# Side-chain swaps in a minibinder against SarZ

The target was the bacterial HTH-type transcriptional regulator SarZ: MTKTKKSSNLTLDKQICFSLYSASNAMGRAYRPLLKELDLTYLQYIVMMVLWQHSTMNVKELGSKIHLDSGTLTPLLKRLETKCLINRLRSKEDERVMIISLTVDGRDLQHQAEQVPNEMLCKARMTMEELVALKQGCDLLLANLNNQ

The starting design was a 69-residue minibinder: SEEELRRAAYEVVRLLRQSPEMGLEFVEGVEDPKMREQLRELVRVAIKLGPEKISPSDIELMILYPLSQ

A model of the two together, with the target as the first chain:
């Protein structure tokens, strides 16, 4: 066998998808100690942030806003309901529509979470310019892929 | 306050899209020295990246950054 293995573009170090995957996983690990004090997983925290901003929302709109399908979202919402952080109620106008709203405890949890974004930014050790550029790159990629 | 910083941040980006001079003049007129310095950094970043490319959600991230310091 005299042929050497040909270098390929199919290596992990050439793949932007692996960079996104790896960075996302590292962010999840960094969030874990902060979110442990709130008794939230990362996805539960994302849902709570949307509800802290909007107070009430139907499940379909929530899933669209955070890019989760109902198969993933429904069990997550049931766990948040079991924690007494949200209520799940069917709409009086259309029983096929599920409405999600914050409880008093869910609203109050916001105060305990207030420093989480700041602490994550401190851990990232990136300049404002680097953070905004990264966000713009991710937003552009998402928009382009969603137009497929 | 955070609400005052938010209103000022949106206004300064709007002015920067018209001209850098208008954005800079707005920031130098801010009386609170802490808010003025926060807005100076926002202006520097917005000019470098291009004010026309700064979305509302980018502004919200730039507002959050000073609060993390």
């Amino acid at each position: 066998m005299t042929k050497t293995k040909k270098s390929s573009n199919l290596t992990l170090d050439k793949q932007i998808c692996f960079s996104l995957y790896s960075a996302s996983n590292a962010m999840g690990r960094a969030y874990r100690p902060l979110l442990k004090e709130l008794d939230l997983t990362y996805l539960q925290y994302i849902v709570m942030m949307v509800l802290w901003q909007h107070s009430t929302m139907n499940v379909k709109e929530l899933g669209s806003k955070i890019h989760l399908d109902s198969g993933t979202l429904t069990p997550l919402l049931k766990r948040l309901e079991t924690k007494c952080l949200i209520n799940r109620l069917r709409s009086k106008e259309d029983e096929r529509v599920m409405i999600i709203s914050l409880t008093v405890d869910g609203r109050d949890l916001q105060h305990q979470a207030e420093q989480v974004p700041n602490e994550m930014l401190c851990k990232a050790r990136m300049t404002m310019e680097e953070l905004v550029a990264l966000k713009q790159g991710c937003d552009l990629l998402l928009a382009n892929l969603n137009n497929q | 306050s955070e609400e005052e910083l938010r209103r000022a941040a949106y206004e300064v980006v709007r002015l920067l899209r018209q001209s850098p001079e208008m954005g800079l003049e707005f920031v130098e007129g801010v009386e609170d020295p802490k808010m003025r310095e926060q807005l100076r950094e926002l202006v520097r970043v917005a000019i470098k990246l291009g004010p026309e490319k700064i979305s509302p959600s980018d502004i919200e991230l730039m507002i959050l950054y000073p609060l993390s310091q």

The site was a mostly helical stretch of SarZ from Pro117 to Asp139. It offered hydrophobic side chains at Leu121, Met128, Leu131 and Val132, alongside polar ones at Glu129, Lys135 and Gln136. The binder met it with helices 3 and 4 and the loop between them. Nobody measured binding here, and every structure and outcome was a computed prediction.

1. We begin with L67Y, where predicted binding was essentially unaffected. Leu67, on binder helix 4, had only grazed SarZ Asn118, whereas the tyrosine lay against SarZ Met128. The binder gained packing near the target's Leu121, but its Glu41 and Pro66 left Met128, so gains and losses may have cancelled. The starting design remained the current lead.

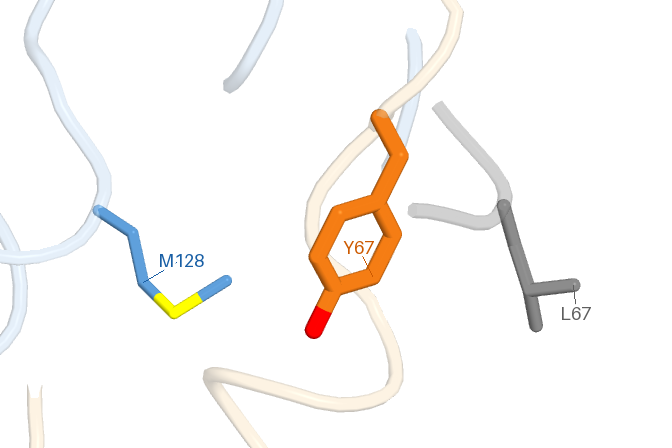
L67Y beside SarZ Met128, with the old binder laid onto the new pose, the old side chain gray, the new one orange and the target blue. Dashes in these pictures mark polar contacts in a single prediction; the text counts only contacts that most of the models share.

2. In silico, the L61R design's affinity fell far below that of the current lead. Leu61, on binder helix 4, had nestled against SarZ Leu131, Val132 and Lys135. With arginine, no reliable pose emerged, plausibly because a positive charge suited neither the hydrophobic patch nor the neighboring lysine.

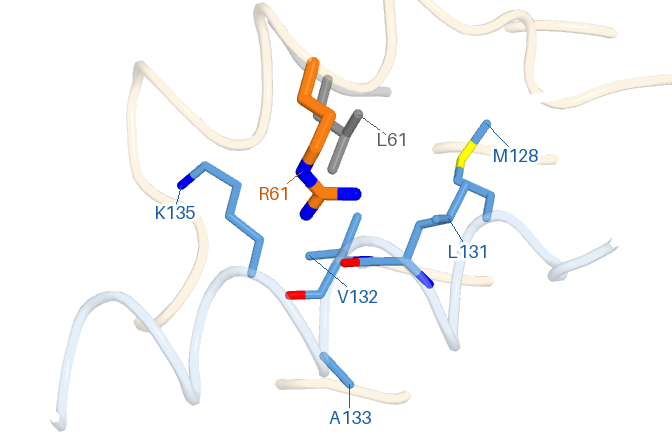
L61R laid onto the earlier pose, near SarZ Leu131, Val132 and Lys135.

3. As far as modelled binding went, E41W with D58Y was severely detrimental. The binder's Glu41 had rested on SarZ Met128, while its Asp58 had packed on the target's Val132, formed a salt bridge with Lys135 and hydrogen-bonded to Gln136. The new design could not be placed with confidence. Losing the salt bridge may have mattered, but either bulky ring could have interfered.

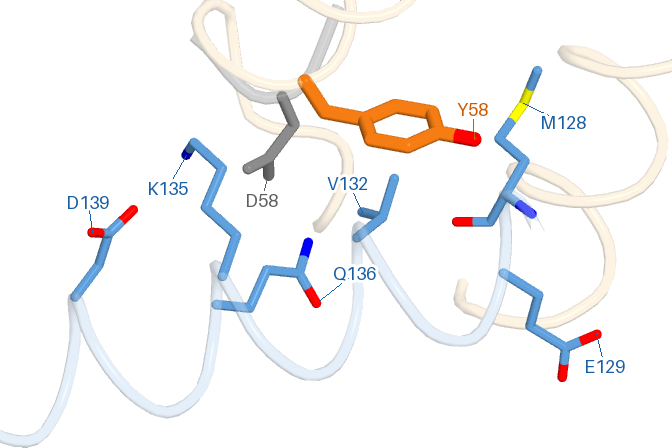
D58Y laid onto the earlier pose, near SarZ Val132, Lys135 and Gln136.

4. Carrying D58L and Y65W, the binder was predicted to attach less firmly, and its pose was uncertain. Leucine could not reproduce the polar bonds of Asp58. Tryptophan lacked the hydroxyl of Tyr65, a helix 4 residue that had hydrogen-bonded to the backbone of SarZ Met126 and packed on Thr127, Met128 and Leu131. Either loss could have been responsible.

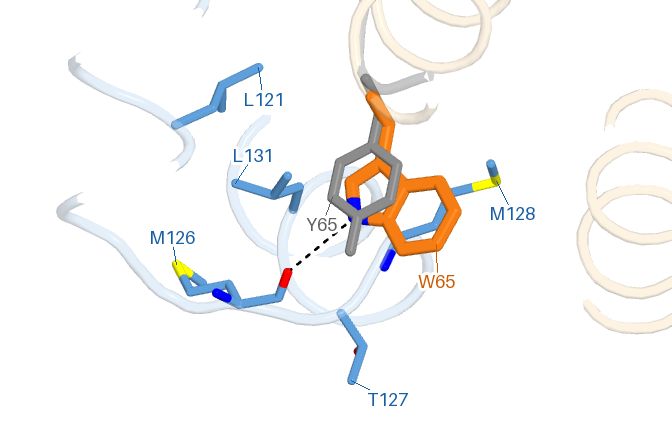
Y65W among SarZ Met126, Thr127, Met128 and Leu131.

5. After R44V and S68Q, computed affinity stayed about level with the current lead, which was kept. The binder gave up the salt bridge from Arg44, on helix 3, to SarZ Glu129, and the packing of Ser68 on SarZ Asn118 and Leu121. Neither replacement found a lasting partner, so those contacts appeared dispensable.

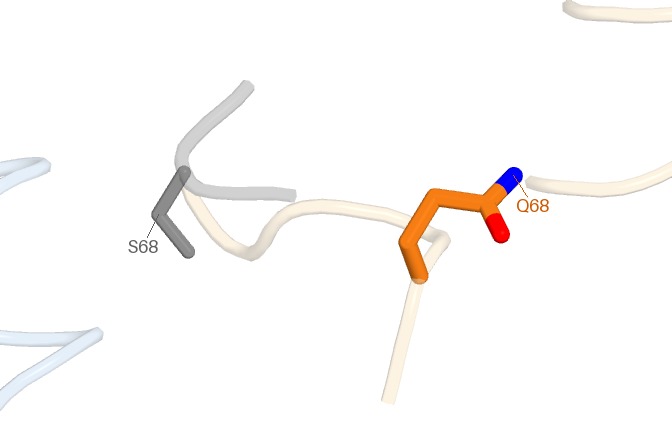
S68Q with the old binder laid onto the new pose and no SarZ residue near enough to draw.

6. In the case of D58Q with L67H, predicted binding suffered badly. No dependable pose was found. Glutamine could still form hydrogen bonds, but lacked the charge that had paired Asp58 with SarZ Lys135. Since the binder's position 67 had tolerated tyrosine, suspicion fell on position 58, although histidine was never tested alone.

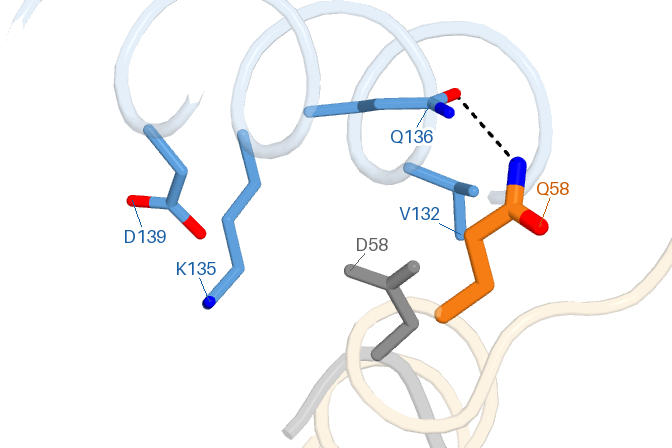
D58Q beside SarZ Val132, Lys135, Gln136 and Asp139.

7. For the design with I54K and L67E, computed affinity dropped steeply relative to the current lead. The binder's loop residue Ile54 had merely brushed SarZ Gln136, as Leu67 had brushed SarZ Asn118. Those light contacts did not explain the drop, and there was no trustworthy pose in which to inspect the new charges.

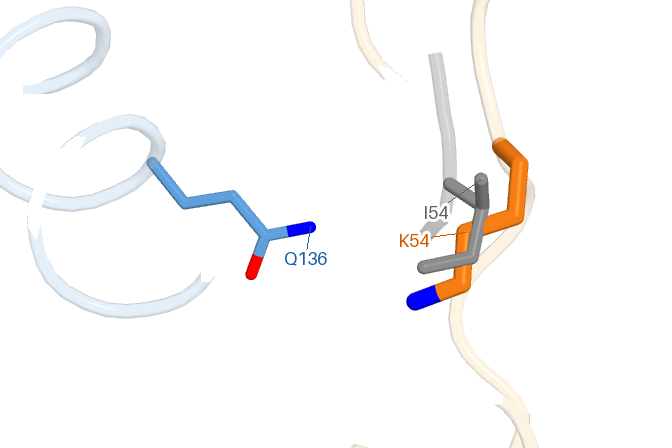
I54K laid onto the earlier pose, beside SarZ Gln136.

8. For predicted binding to the target, M22R was beneficial. Neither methionine nor arginine at this helix 2 position held a contact with SarZ, and the binder's Pro66 and Ser68 actually lost packing, so the interface offered no explanation. This design became the current lead.

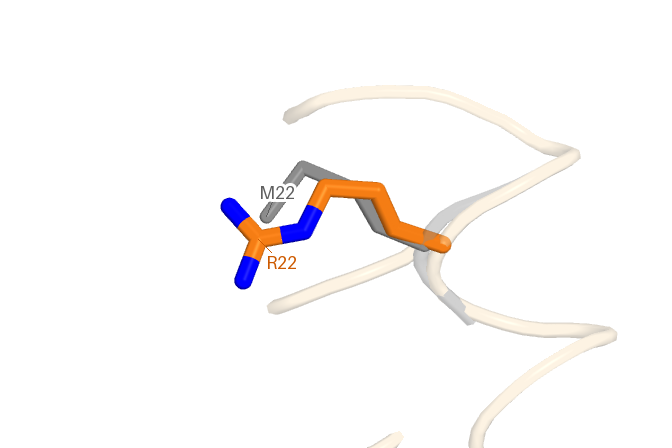
M22R, with no SarZ residue close enough to draw.

9. With E41D and K53E, the binder was expected to hold on far less firmly. The shorter Asp41, on helix 3, hardly reached SarZ Met128, where glutamate had packed. In the binder's loop, Glu53 kept the backbone hydrogen bond to SarZ Gln136 but reversed the charge. Lost packing or repulsion from the target's acidic residues might have contributed.

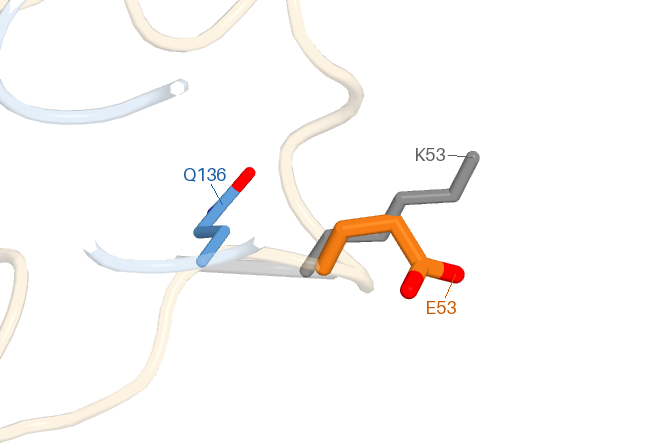
K53E beside SarZ Gln136.

10. After L61I, the binder showed a predicted loss in affinity. Leucine had spanned SarZ Leu131, Val132 and Lys135, but isoleucine kept only Lys135, and the binder's Tyr65 lost its hydrogen bond to SarZ Met126. Hydrophobicity alone seemed insufficient, with a branch nearer the backbone probably giving the side chain a poorer fit.

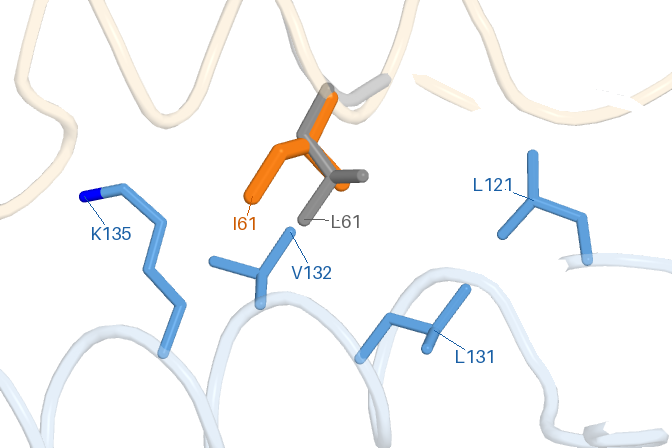
L61I with SarZ Leu121, Leu131, Val132 and Lys135.

11. When it came to L61F with L67I, modelled binding suffered. Phe61 kept leucine's partners and added SarZ Met128, on which Ile67 rested just as Leu67 did in the current lead. However, the binder's Glu41 left Met128, its Leu64 left SarZ Leu121, and its Tyr65 again lost the hydrogen bond. The larger ring may have made room for itself at its neighbors' expense.

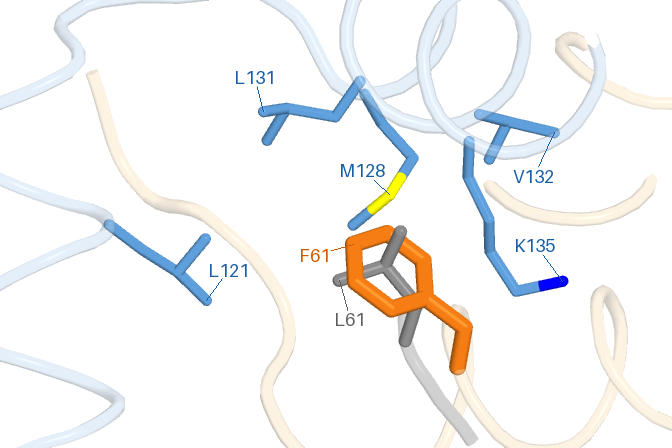
L61F among SarZ Met128, Leu131, Val132 and Lys135.

12. In silico, the design with Q38N and I63V improved in affinity over the current lead, and replaced it. These positions, on binder helices 3 and 4, had no persistent target contact before or after shortening. The binder's Ser68 regained packing on SarZ Asn118, but that alone was a thin explanation.

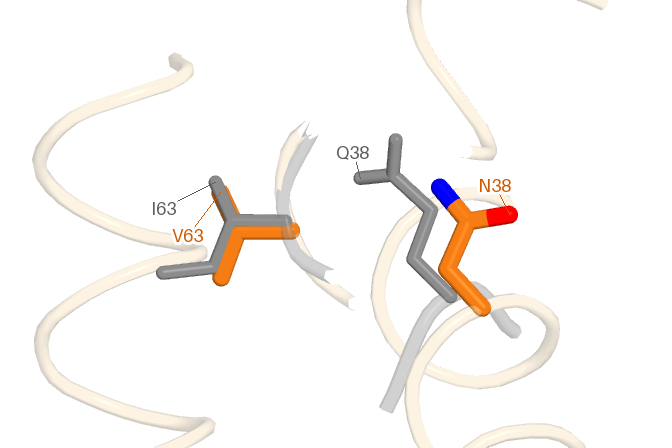
Q38N and I63V, with no SarZ residue within drawing range.

13. As far as predicted binding went, V43A with P66A was beneficial, and both were carried forward. The binder's position 43 stayed off the interface, and Ala66 skimmed SarZ Met128 as proline had. No contacts were gained. Alanine favors helices more than valine or proline does, so either swap may have steadied the binder itself.

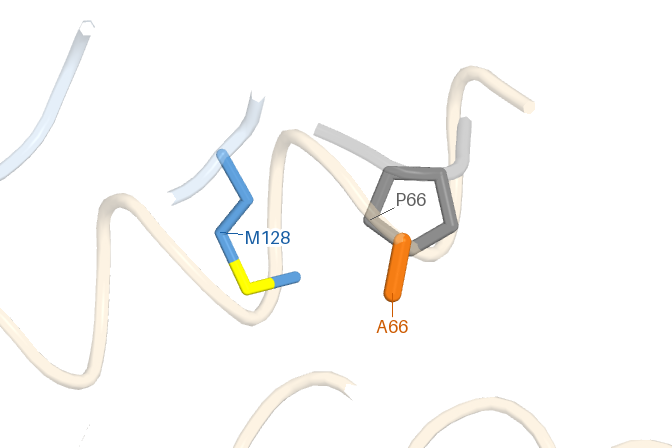
P66A beside SarZ Met128.

14. Carrying R14K and A46V, the binder was expected to attach about as firmly as the current lead. These conservative swaps, on helices 1 and 3, involved no stable contact with SarZ before or after. Neither was kept.

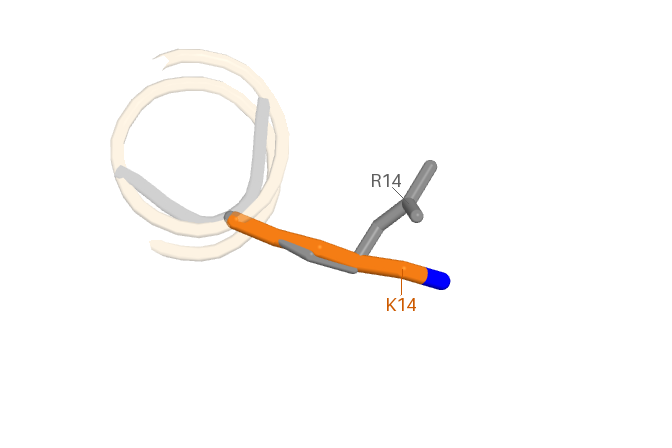
R14K, with no SarZ residue near enough to show.

15. After I54V, predicted affinity was on par with the current lead, which stayed in place. The smaller loop residue gave up a faint touch on SarZ Val132 and kept one on Gln136, suggesting that isoleucine's extra carbon contributed little.

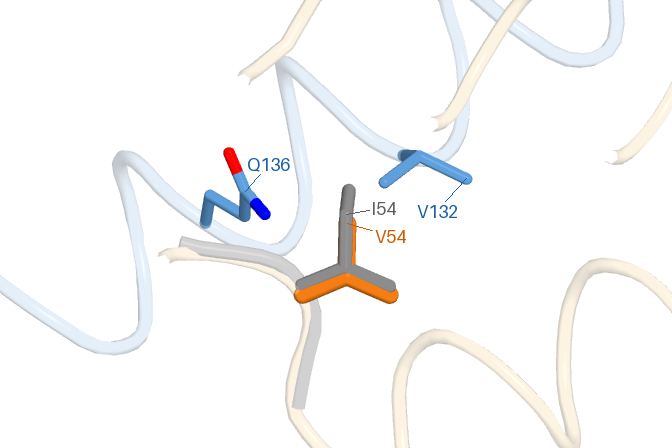
I54V near SarZ Val132 and Gln136.

16. As for L49H with M62Y, computed binding suffered heavily. The binder's Leu49, on helix 3, and Met62, on helix 4, had converged on SarZ Val132, with Met62 also covering SarZ Met128. The new design yielded no convincing pose. Stiffer, more polar rings probably fitted this hydrophobic surface poorly, though their effects could not be separated.

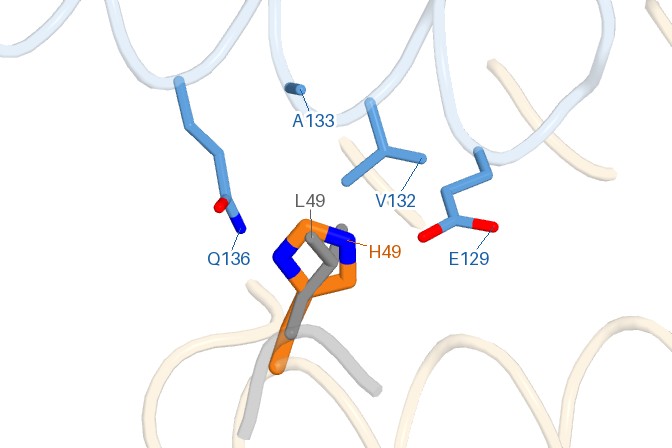
L49H with SarZ Glu129, Val132, Ala133 and Gln136.

17. In silico, the design with I54Q and S57W declined sharply in affinity. Gln54 gained a hydrogen bond to SarZ Gln136. But on binder helix 4, Trp57 lost serine's hydrogen bond to SarZ Lys135, only grazing that residue and the target's Gln53, while the binder's Asp58 came off SarZ Val132. The new bond apparently could not offset these disturbances.

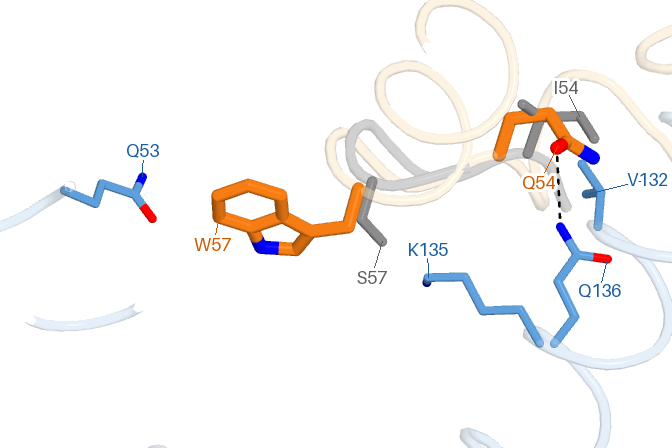
I54Q and S57W with SarZ Gln53, Val132, Lys135 and Gln136.

18. For modelled binding to the target, L61K with L64A was strongly detrimental. Lys61 kept contact with SarZ Leu131 and Lys135 but lost Val132, and Ala64 no longer reached SarZ Pro117 and Leu121. Helix 4 thus shed hydrophobic packing and set a positive charge beside another, either of which could have been costly.

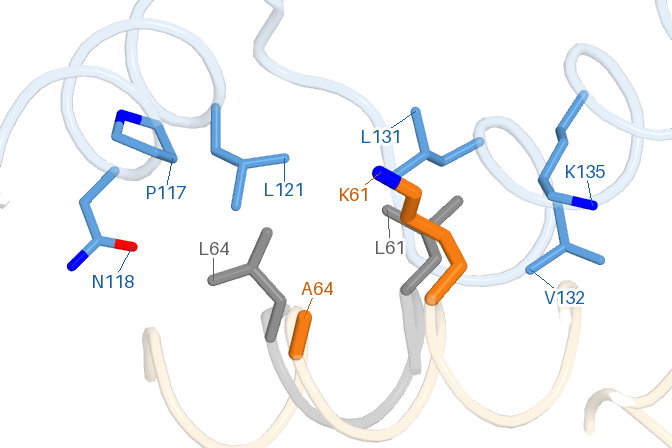
L61K and L64A with SarZ Pro117, Leu121, Leu131, Val132 and Lys135.

The best overall was design 13, which carried M22R, Q38N, V43A, I63V and P66A and was predicted to bind far better than the start: SEEELRRAAYEVVRLLRQSPERGLEFVEGVEDPKMRENLRELARVAIKLGPEKISPSDIELMVLYALSQ

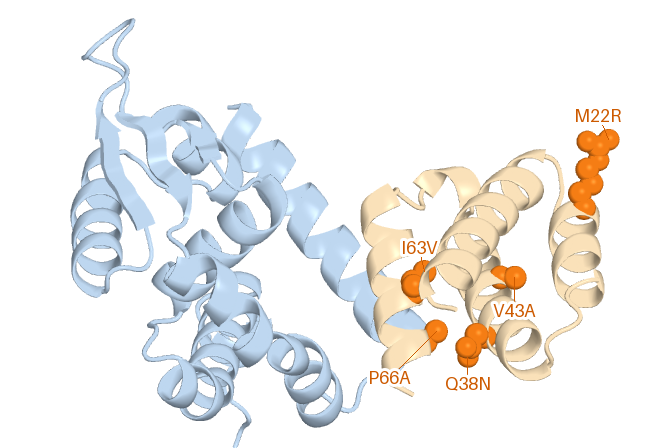
The final complex, with SarZ pale blue, the binder pale orange and side chains that differ from the start as orange spheres.

So what did SarZ want from a binder? The predictions favored hydrophobic cover for its Met128, Leu131 and Val132, supplied in the confidently modelled final interface by the binder's Val45, Leu49, Leu61, Met62 and Tyr65. Leu64 extended that cover to SarZ Pro117 and Leu121. The evidence was cleanest for leucine at position 61, where even isoleucine fell short.

Around that center, the favored designs kept Asp58 and a small, polar Ser57 facing SarZ Lys135, with Asp58 also bonding to SarZ Gln136 and Tyr65 to the backbone of SarZ Met126. They also kept the binder's Glu41 and Lys53, and accepted isoleucine or valine at 54. Most of these preferences came from paired swaps and were less certain.

The predictions argued against positive charge or altered shape at binder position 61, against removing the acid at 58, and against crowding the interface with larger rings. The gains came from positions with little or no target contact, which favored preserving the binding face and tuning the helices that supported it.